User: The site on this target poses a mixed problem: a greasy patch of phenylalanine, proline, leucine and methionine lies beside charged and polar side chains, so a binder must bury oily surface without stranding charge. The target is the RNA-binding S4 domain-containing protein from Aphanocapsa feldmannii, and the binder is a nanobody. Residues are numbered sequentially along each chain, not by an antibody scheme.

Target sequence: MADRIKLDSFLKAMNVVESGGIAKQLIGTGVVRVNGLVETRRGRKLVAGDQVEIRGTALEVPFLPLP

Starting nanobody: QVQLQQSGGGLVQAGGSLRLSCAASGRTFRPIAMGWFRQAPGKEREFVGGIYWKIGFITYADSVRGRFTISRDDAKATVYLQMNSLKPEDTAVYYCATVARDLVSRRIESNPIWGQGTQVTVSS

Here is the predicted structure of the unmutated complex.
Amino acid sequence: MADRIKLDSFLKAMNVVESGGIAKQLIGTGVVRVNGLVETRRGRKLVAGDQVEIRGTALEVPFLPLP
Amino acid sequence: QVQLQQSGGGLVQAGGSLRLSCAASGRTFRPIAMGWFRQAPGKEREFVGGIYWKIGFITYADSVRGRFTISRDDAKATVYLQMNSLKPEDTAVYYCATVARDLVSRRIESNPIWGQGTQVTVSS
Repeated sequence: MADRIKLDSFLKAMNVVESGGIAKQLIGTGVVRVNGLVETRRGRKLVAGDQVEIRGTALEVPFLPLP
Repeated sequence: QVQLQQSGGGLVQAGGSLRLSCAASGRTFRPIAMGWFRQAPGKEREFVGGIYWKIGFITYADSVRGRFTISRDDAKATVYLQMNSLKPEDTAVYYCATVARDLVSRRIESNPIWGQGTQVTVSS
């Protein structure tokens, strides 16, 4: 099992938000989904293959799939 | 277009060390994430470790934690895998890979970019 990235850190890493504070606000408002379910916890830990959706944009947590 | 160039593999005794390099070149190169994978004969390719570039978050597979270290050189657009305390079971072809955002589709996973692979052989 690898270390897991937190949801707020993931949004920052993917350039969806400029800061962790903005990520916290967006996550708390219920506009972020993880694997189809609303997630309001900024510290939600993600694993490779998780699907993060925000404002209709879908993001997969990368640890790259093999062809 | 981004390309990944790997180097640093080879043959080493058990207990030894090797350092792998993965250098990126191309247009606007600021990767989102870079990872290391390995594939032993007859086995599926497995994740070894990776880094989220912007925030510096690094993660490792449990099988290598404490023995392998990822680092980077932003000026050279290069990520490194320092492999210490090598074991025969670490023998594999090691691949680096990067994830880039597709500006057209707005999806991250549209076309992963892989390095050419480098053989690491650990003898007992």

How does the starting design meet this surface?

Expert: Every structure and binding effect discussed here is a computational inference, not an observation. In the starting model, binder Y52 in CDR2 reaches target I5, F10, A13, P62 and F63. Nearby, binder I55 covers target S9, K12 and A13, while binder F57 lies against target D3, R4 and I5. Binder R65 pairs its positive charge with target D3. From CDR3, binder I108 meets target M14 and L59.

User: Start with F57 in CDR2. What does F to I at position 57 do?

Expert: This mutant is a poorer predicted binder, so the starting design remains the parent. F57 rests on target D3, R4 and I5. The model gives no trustworthy placement for I57, so its new contacts can't be read. One inference is that the smaller, non-aromatic I covers this surface less well.

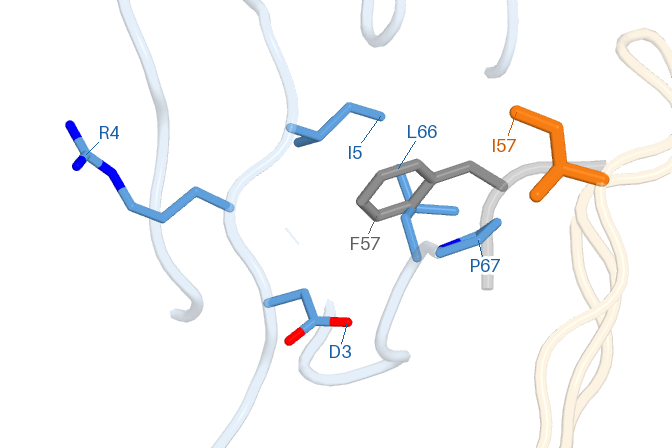
F to I at position 57 beside target D3, R4 and I5, with the old side chain gray, the new one orange and the target's residues blue. Here and below, any dashes link polar atoms that lie close in one sampled model; the discussion ignores those that don't recur across predictions.

User: Now take three mutations together: G to W at position 50 and F to Q at position 57, both in CDR2, and A to V at position 97 in CDR3.

Expert: The trio is computed to be unfavorable, and the parent stays. G50 only grazes target F63, A97 has no lasting contact, and F57 holds its place on D3, R4 and I5. None of the three replacements is placed reliably. Polar Q57 probably suits the greasy part of that contact poorly, but W50 or V97 could equally be at fault.

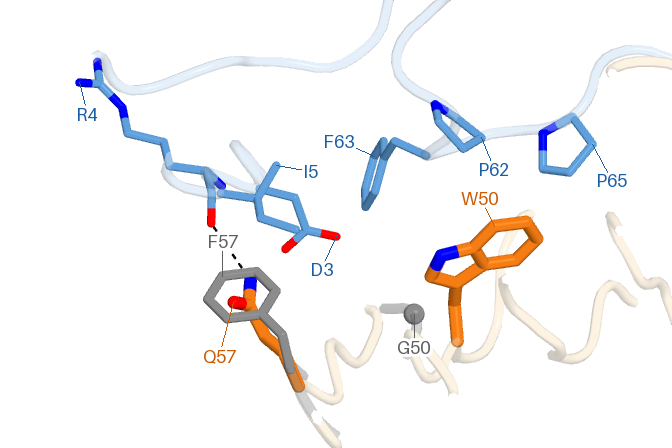
G to W at position 50 and F to Q at position 57, near target D3, R4, I5, P62 and F63.

User: What about F to S at position 57 with T to N at position 98, in CDR3?

Expert: Together they rank lower than the parent, which is kept. T98 has no steady target contact to lose, whereas F57 again gives up its packing on target D3, R4 and I5. The mutant's pose is too uncertain to show what S57 or N98 does instead. S is small and polar, a plausible handicap at 57, though the pair leaves the blame shared.

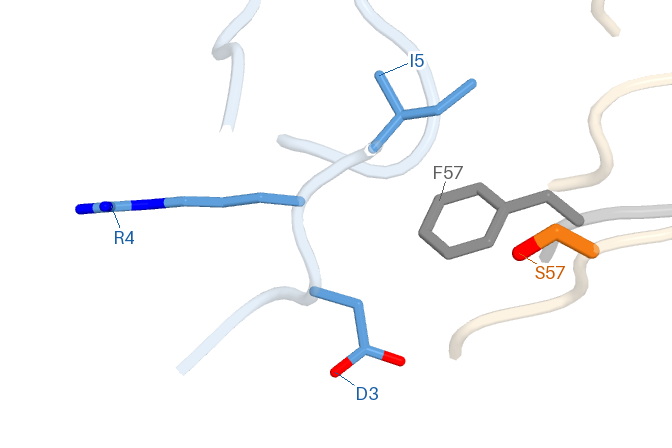
F to S at position 57 beside target D3, R4 and I5.

User: Then a single mutation near the end of CDR3: P to L at position 112.

Expert: It is a predicted gain, and L112 is carried into the new parent. P112 makes no steady contact with the target, while L112 packs on target F63. Binder Y52 also picks up target M14. The likely reason is simple: a greasy side chain now covers a greasy target residue.

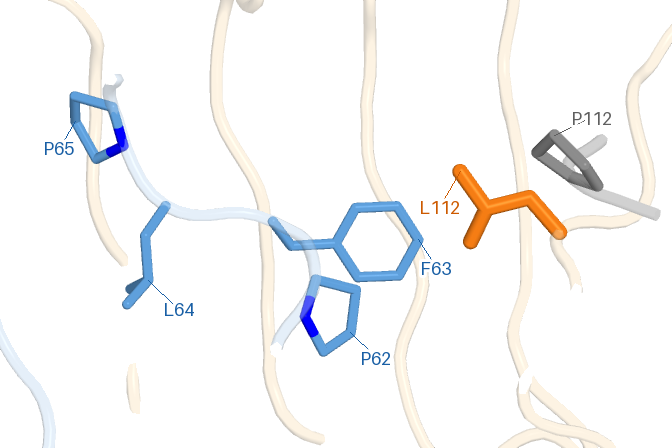
P to L at position 112 near target P62, F63, L64 and P65.

User: On that parent, try Y to V at position 52 and I to H at position 55, both in CDR2, plus V to L at position 99 in CDR3.

Expert: A large predicted loss follows, and the parent is unchanged. Y52 packs on target I5, F10, A13, M14 and P62, and its side chain hydrogen-bonds to the backbone of P62. I55 covers I5, S9, K12 and A13, and V99 touches P62 and F63. The replacements have no dependable pose. V52 is smaller and cannot make a side-chain hydrogen bond, which may matter, but the three effects are not separated.

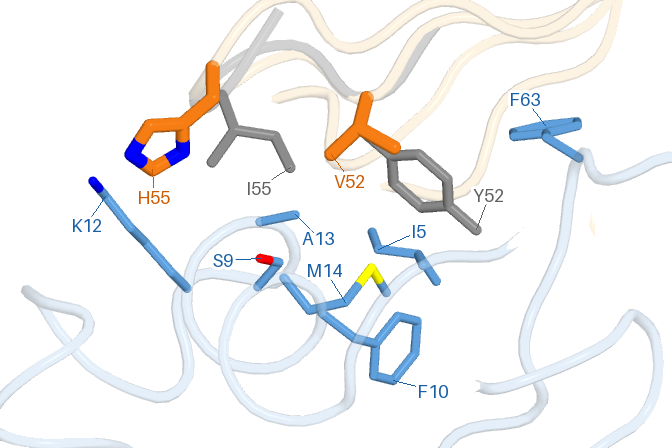
Y to V at position 52 and I to H at position 55, laid onto the earlier design's pose near target I5, S9, F10, K12, A13, M14 and F63.

User: Another trio: G to Y at position 35 in CDR1, Y to N at position 52 and L to Q at position 112.

Expert: This mutant ranks far lower, leaving the parent in place. At stake are Y52's broad packing and hydrogen bond, L112's contact with target F63, and G35's light touch on the same F63. No new contact can be read with confidence. N52 and Q112 both put polar groups where greasy surface was covered, a reasonable suspicion, yet Y35 adds bulk and may contribute too.

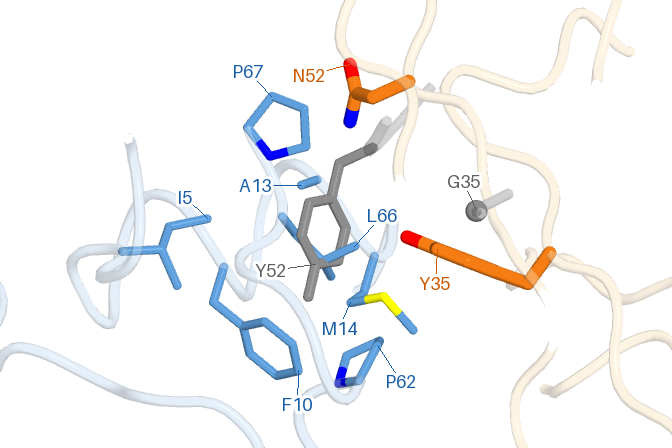
G to Y at position 35 and Y to N at position 52, near target I5, F10, A13, M14 and P62.

User: Staying in CDR1, what do R to K at position 30, A to L at position 33 and G to A at position 35 do together?

Expert: The combination is a poorer predicted binder and is not adopted. R30 has no lasting contact, A33 packs on target F63, and G35 just brushes F63. The mutant's interface is not resolved well enough to compare. Extra bulk at 33 and 35 may crowd the space around F63, but the trio cannot say which mutation costs most.

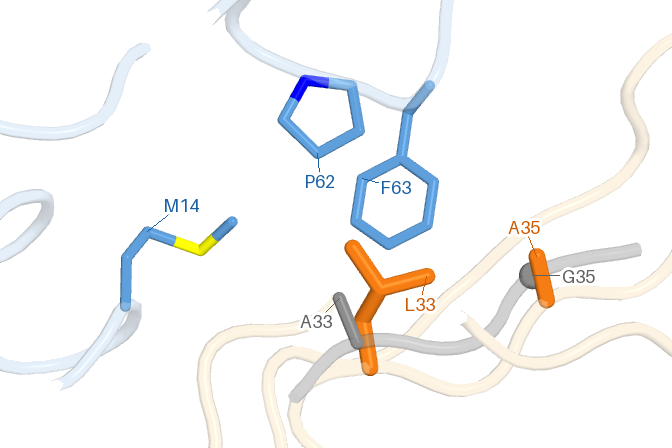
A to L at position 33 and G to A at position 35, near target M14, P62 and F63.

User: Next, I to P at position 32 in CDR1, with V to T at position 104 and R to P at position 106 in CDR3.

Expert: Computed to be favorable, this trio becomes the parent. P32 keeps the contact that I32 has with target M14. Position 104 stays without steady contact, while P106, replacing a contact-free R, lightly meets target A58. These small changes do not explain the gain, and no single mutation can claim it.

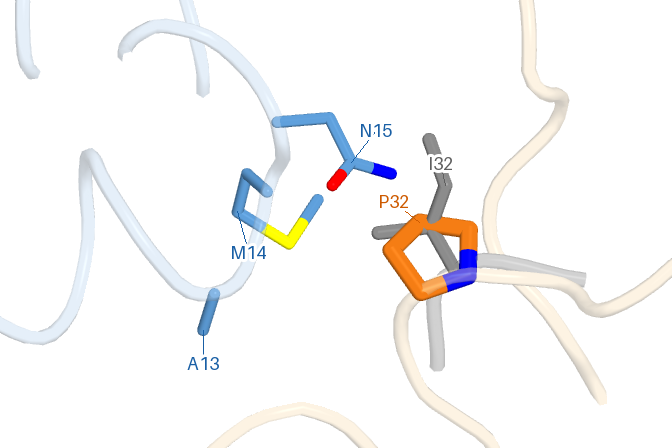
I to P at position 32 near target A13, M14 and N15.

User: Consider W to L at position 53 in CDR2 together with L to F at position 103 in CDR3.

Expert: The pair ranks higher, and both mutations carry forward. Position 53 has no steady target contact before or after. L103 packs only on target M14, whereas F103 spreads over V16, I54, T57, A58 and L59. The larger aromatic side chain plausibly covers more surface, though the share owed to L53 is unknown.

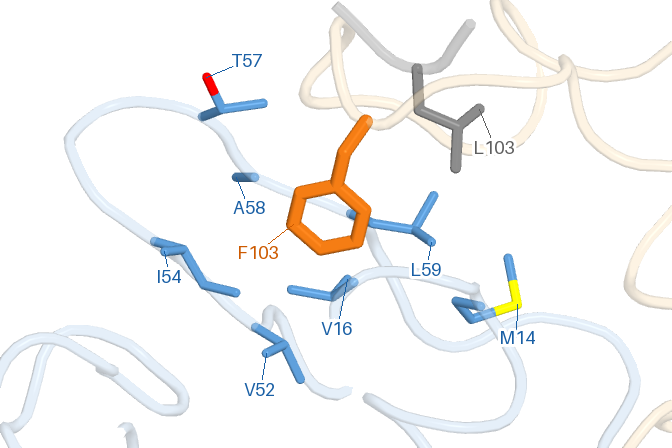
L to F at position 103 near target M14, V16, V52, I54, T57, A58 and L59.

User: What if M becomes W at position 34 in CDR1, T becomes Y at position 59 in CDR2, and I becomes N at position 108 in CDR3?

Expert: The result is a large predicted loss; the parent holds. W34 grazes target F63 just as M34 does. Y59 keeps packing on D3, L64 and P65, adds F63, and hydrogen-bonds to the backbones of P62, F63 and L64, but T59's hydrogen bond to D3 is gone. N108 drops I108's contacts with E60 and P62. K54 gains a hydrogen bond to the backbone of K12, while F57 loses L64. Losing greasy packing at 108 may hurt, but Y59's added contacts show that a longer contact list does not guarantee a better rank.

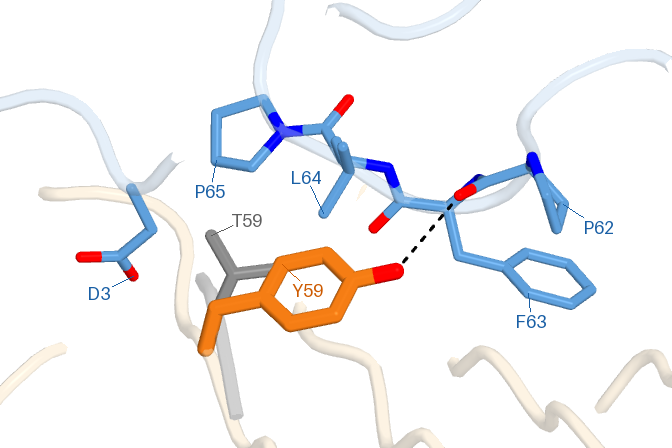
T to Y at position 59 near target D3, P62, F63, L64 and P65.

User: Now K to N at position 54 in CDR2, with F to P at position 103 and P to E at position 106 in CDR3.

Expert: It is a predicted loss, so the parent stays. K54 packs on target K12, hydrogen-bonds to N15 and forms a salt bridge with E18. N54 keeps the N15 bond and adds one to the backbone of A13, but being uncharged it cannot keep the salt bridge. P103 loses all of F103's packing, and E106 loses the backbone hydrogen bond P106 makes to Q51. Elsewhere, T59 stops packing on D3, and binder D62 comes near D3, a like charge. The penalty cannot be divided among the three.

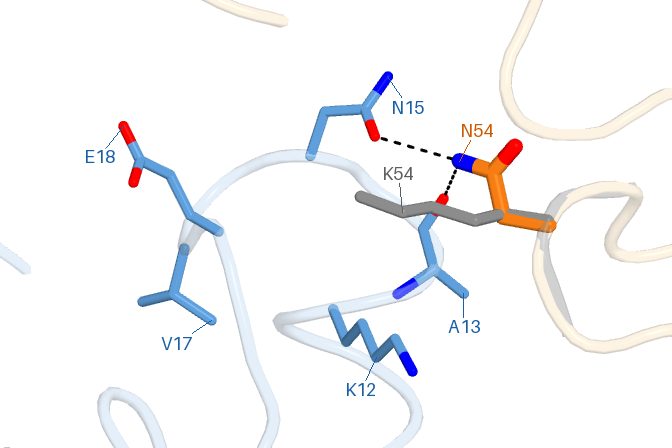
K to N at position 54 near target K12, A13, N15, V17 and E18.

User: Take G to A at position 35 by itself. It adds just one methyl group.

Expert: Even alone, it is computed to be unfavorable and is not kept. G35 barely meets target F63, while A35 packs on it; meanwhile F103 loses its contact with T57. The extra contact does not pay off, perhaps because there is little room for a side chain here.

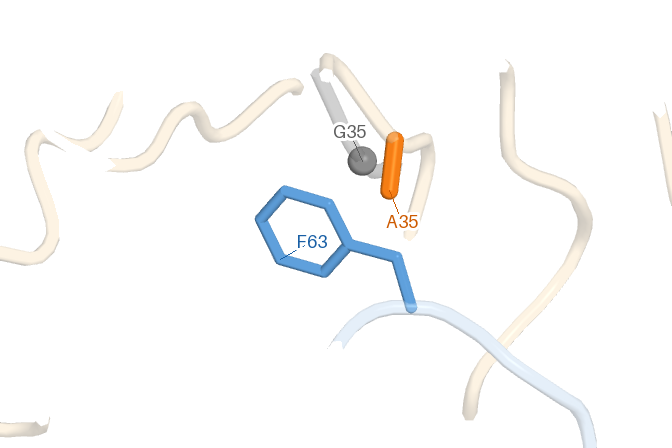
G to A at position 35 beside target F63.

User: Back to position 57, this time F to Y, combined with S to Y at position 105 and P to S at position 106 in CDR3.

Expert: This mutant ranks lower, and the parent is retained. F57 packs on target R4, I5 and L64. Y57 keeps I5 and hydrogen-bonds to the backbone of R4, but loses the packing on R4 and L64. Y105 and S106 make only glancing contacts, P106's backbone hydrogen bond to Q51 disappears, and I55 no longer packs on I5. The added polar hydroxyl may suit position 57 less well, though the other two mutations cloud that reading.

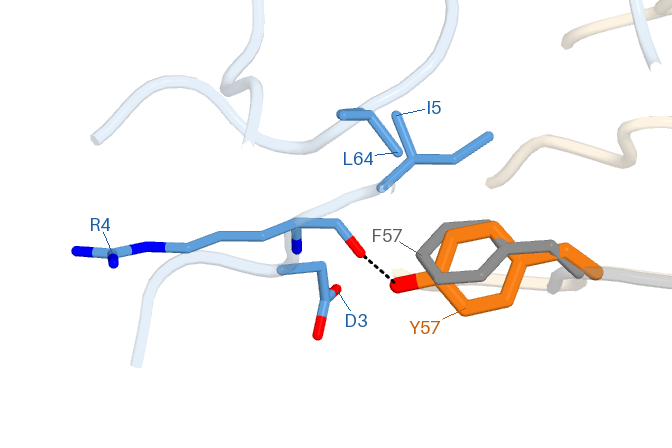
F to Y at position 57 near target D3, R4, I5 and L64.

User: And M to Y at position 34 in CDR1, on its own?

Expert: A predicted gain, so Y34 enters the parent. Both M34 and Y34 only skim target F63, and no other contact changes. The contacts therefore leave the improvement unexplained.

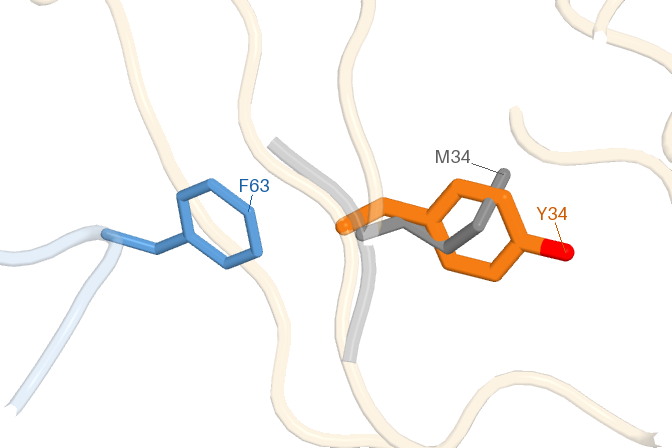
M to Y at position 34 beside target F63.

User: How does G to R at position 35 fare?

Expert: Much worse: it is a far poorer predicted binder, and G35 remains in the parent. G35 sits lightly against target F63, and the model finds no convincing pose for R35. A long, charged side chain is probably a bad match for a tight spot beside a greasy residue.

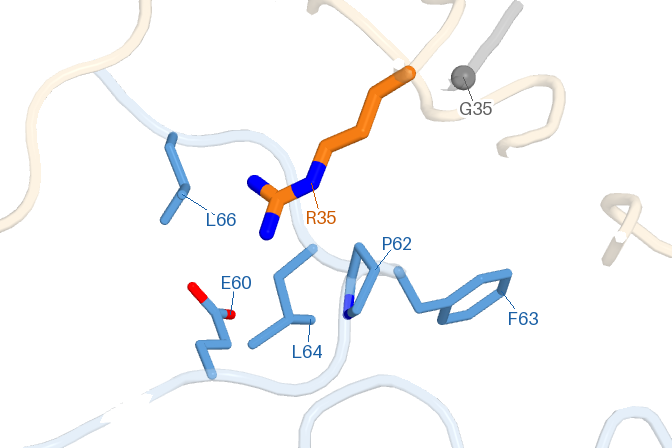
G to R at position 35 near target E60, P62, F63, L64 and L66.

User: Move to CDR3: D to G at position 102.

Expert: It ranks about level with the parent, which is kept. D102 has no steady target contact, and G102 merely grazes target M14 and L59. With so little contact either way, a small effect is unsurprising.

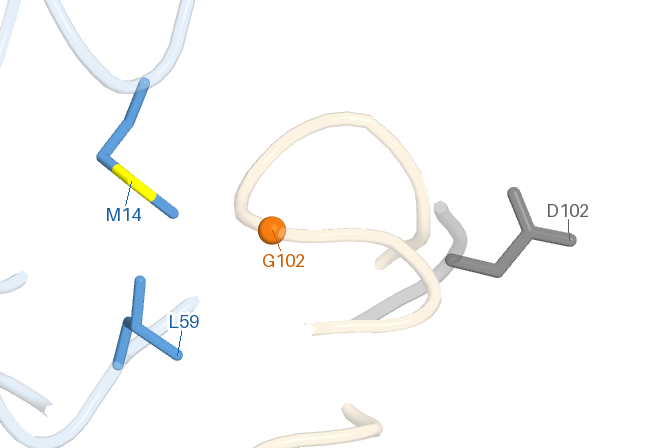
D to G at position 102 near target M14 and L59, with the old binder laid onto the new pose.

User: And N to R at position 111, also in CDR3?

Expert: No real change is predicted, and the parent stays. Neither N111 nor R111 holds a steady contact with the target, so the new positive charge appears to have no partner there.

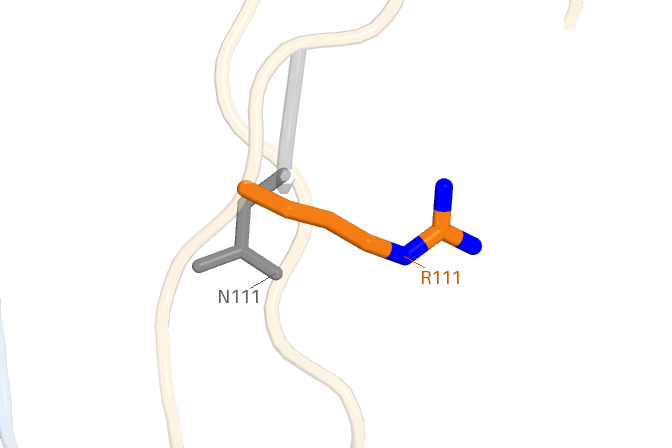
N to R at position 111, with no target residue close enough to be drawn.

User: What of three CDR3 mutations together: A to P at position 100, I to H at position 108 and E to D at position 109?

Expert: The trio is a better predicted binder, and its mutations are carried forward. Positions 100 and 109 lack steady contacts before and after. I108 has none in this parent, and H108 only brushes target A58. The clearer changes are nearby: F103 gains packing on P62, while T104 packs on L59 and makes a backbone hydrogen bond to T57. The mutations may help indirectly by shifting the loop, but the credit cannot be split.

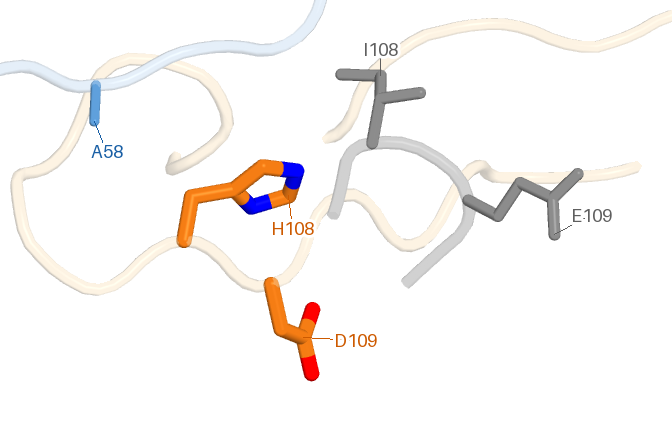
I to H at position 108 and E to D at position 109 near target A58, with the old binder laid onto the new pose.

User: That completes the series. Which design stands at the end?

Expert: The last parent is the overall best, and it is predicted to rank far above the starting design. It carries P32, Y34, L53, F103, T104 and P106, along with P100, H108, D109 and L112.

Final nanobody: QVQLQQSGGGLVQAGGSLRLSCAASGRTFRPPAYGWFRQAPGKEREFVGGIYLKIGFITYADSVRGRFTISRDDAKATVYLQMNSLKPEDTAVYYCATVPRDFTSPRHDSNLIWGQGTQVTVSS

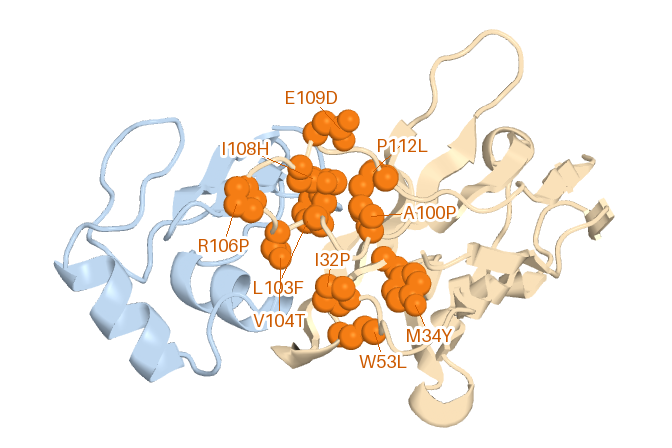
The whole final complex, with the target pale blue, the binder pale orange and the side chains that differ from the start shown as orange spheres.

User: So what does this target want from a binder?

Expert: The predictions favor greasy and aromatic side chains over the oily patch, with polar or charged ones at its edge. Y52 is the broadest anchor, touching target I5, F10, A13, M14 and P62; both mutants that replace it fall far, though always alongside other changes. F57 suits D3, R4, I5 and L64: I fails alone, and Q, S and Y fail in company. L112 covers F63, with a gain isolated to that mutation. F103 offers broad CDR3 packing, although its gain arrives with L53.

At the edge, K54 bonds with N15, while T59 and R65 engage D3. Keeping these polar partners looks sensible, but K54 and T59 change only in groups and R65 is never varied.

The clearest warning concerns position 35. G is favored there, since A alone loses and R alone loses heavily. Y34 is favored next door for reasons the contacts do not reveal. Positions 102 and 111 seem tolerant of the single mutations tried. Above all, the predictions favor well-matched contacts over simply more of them.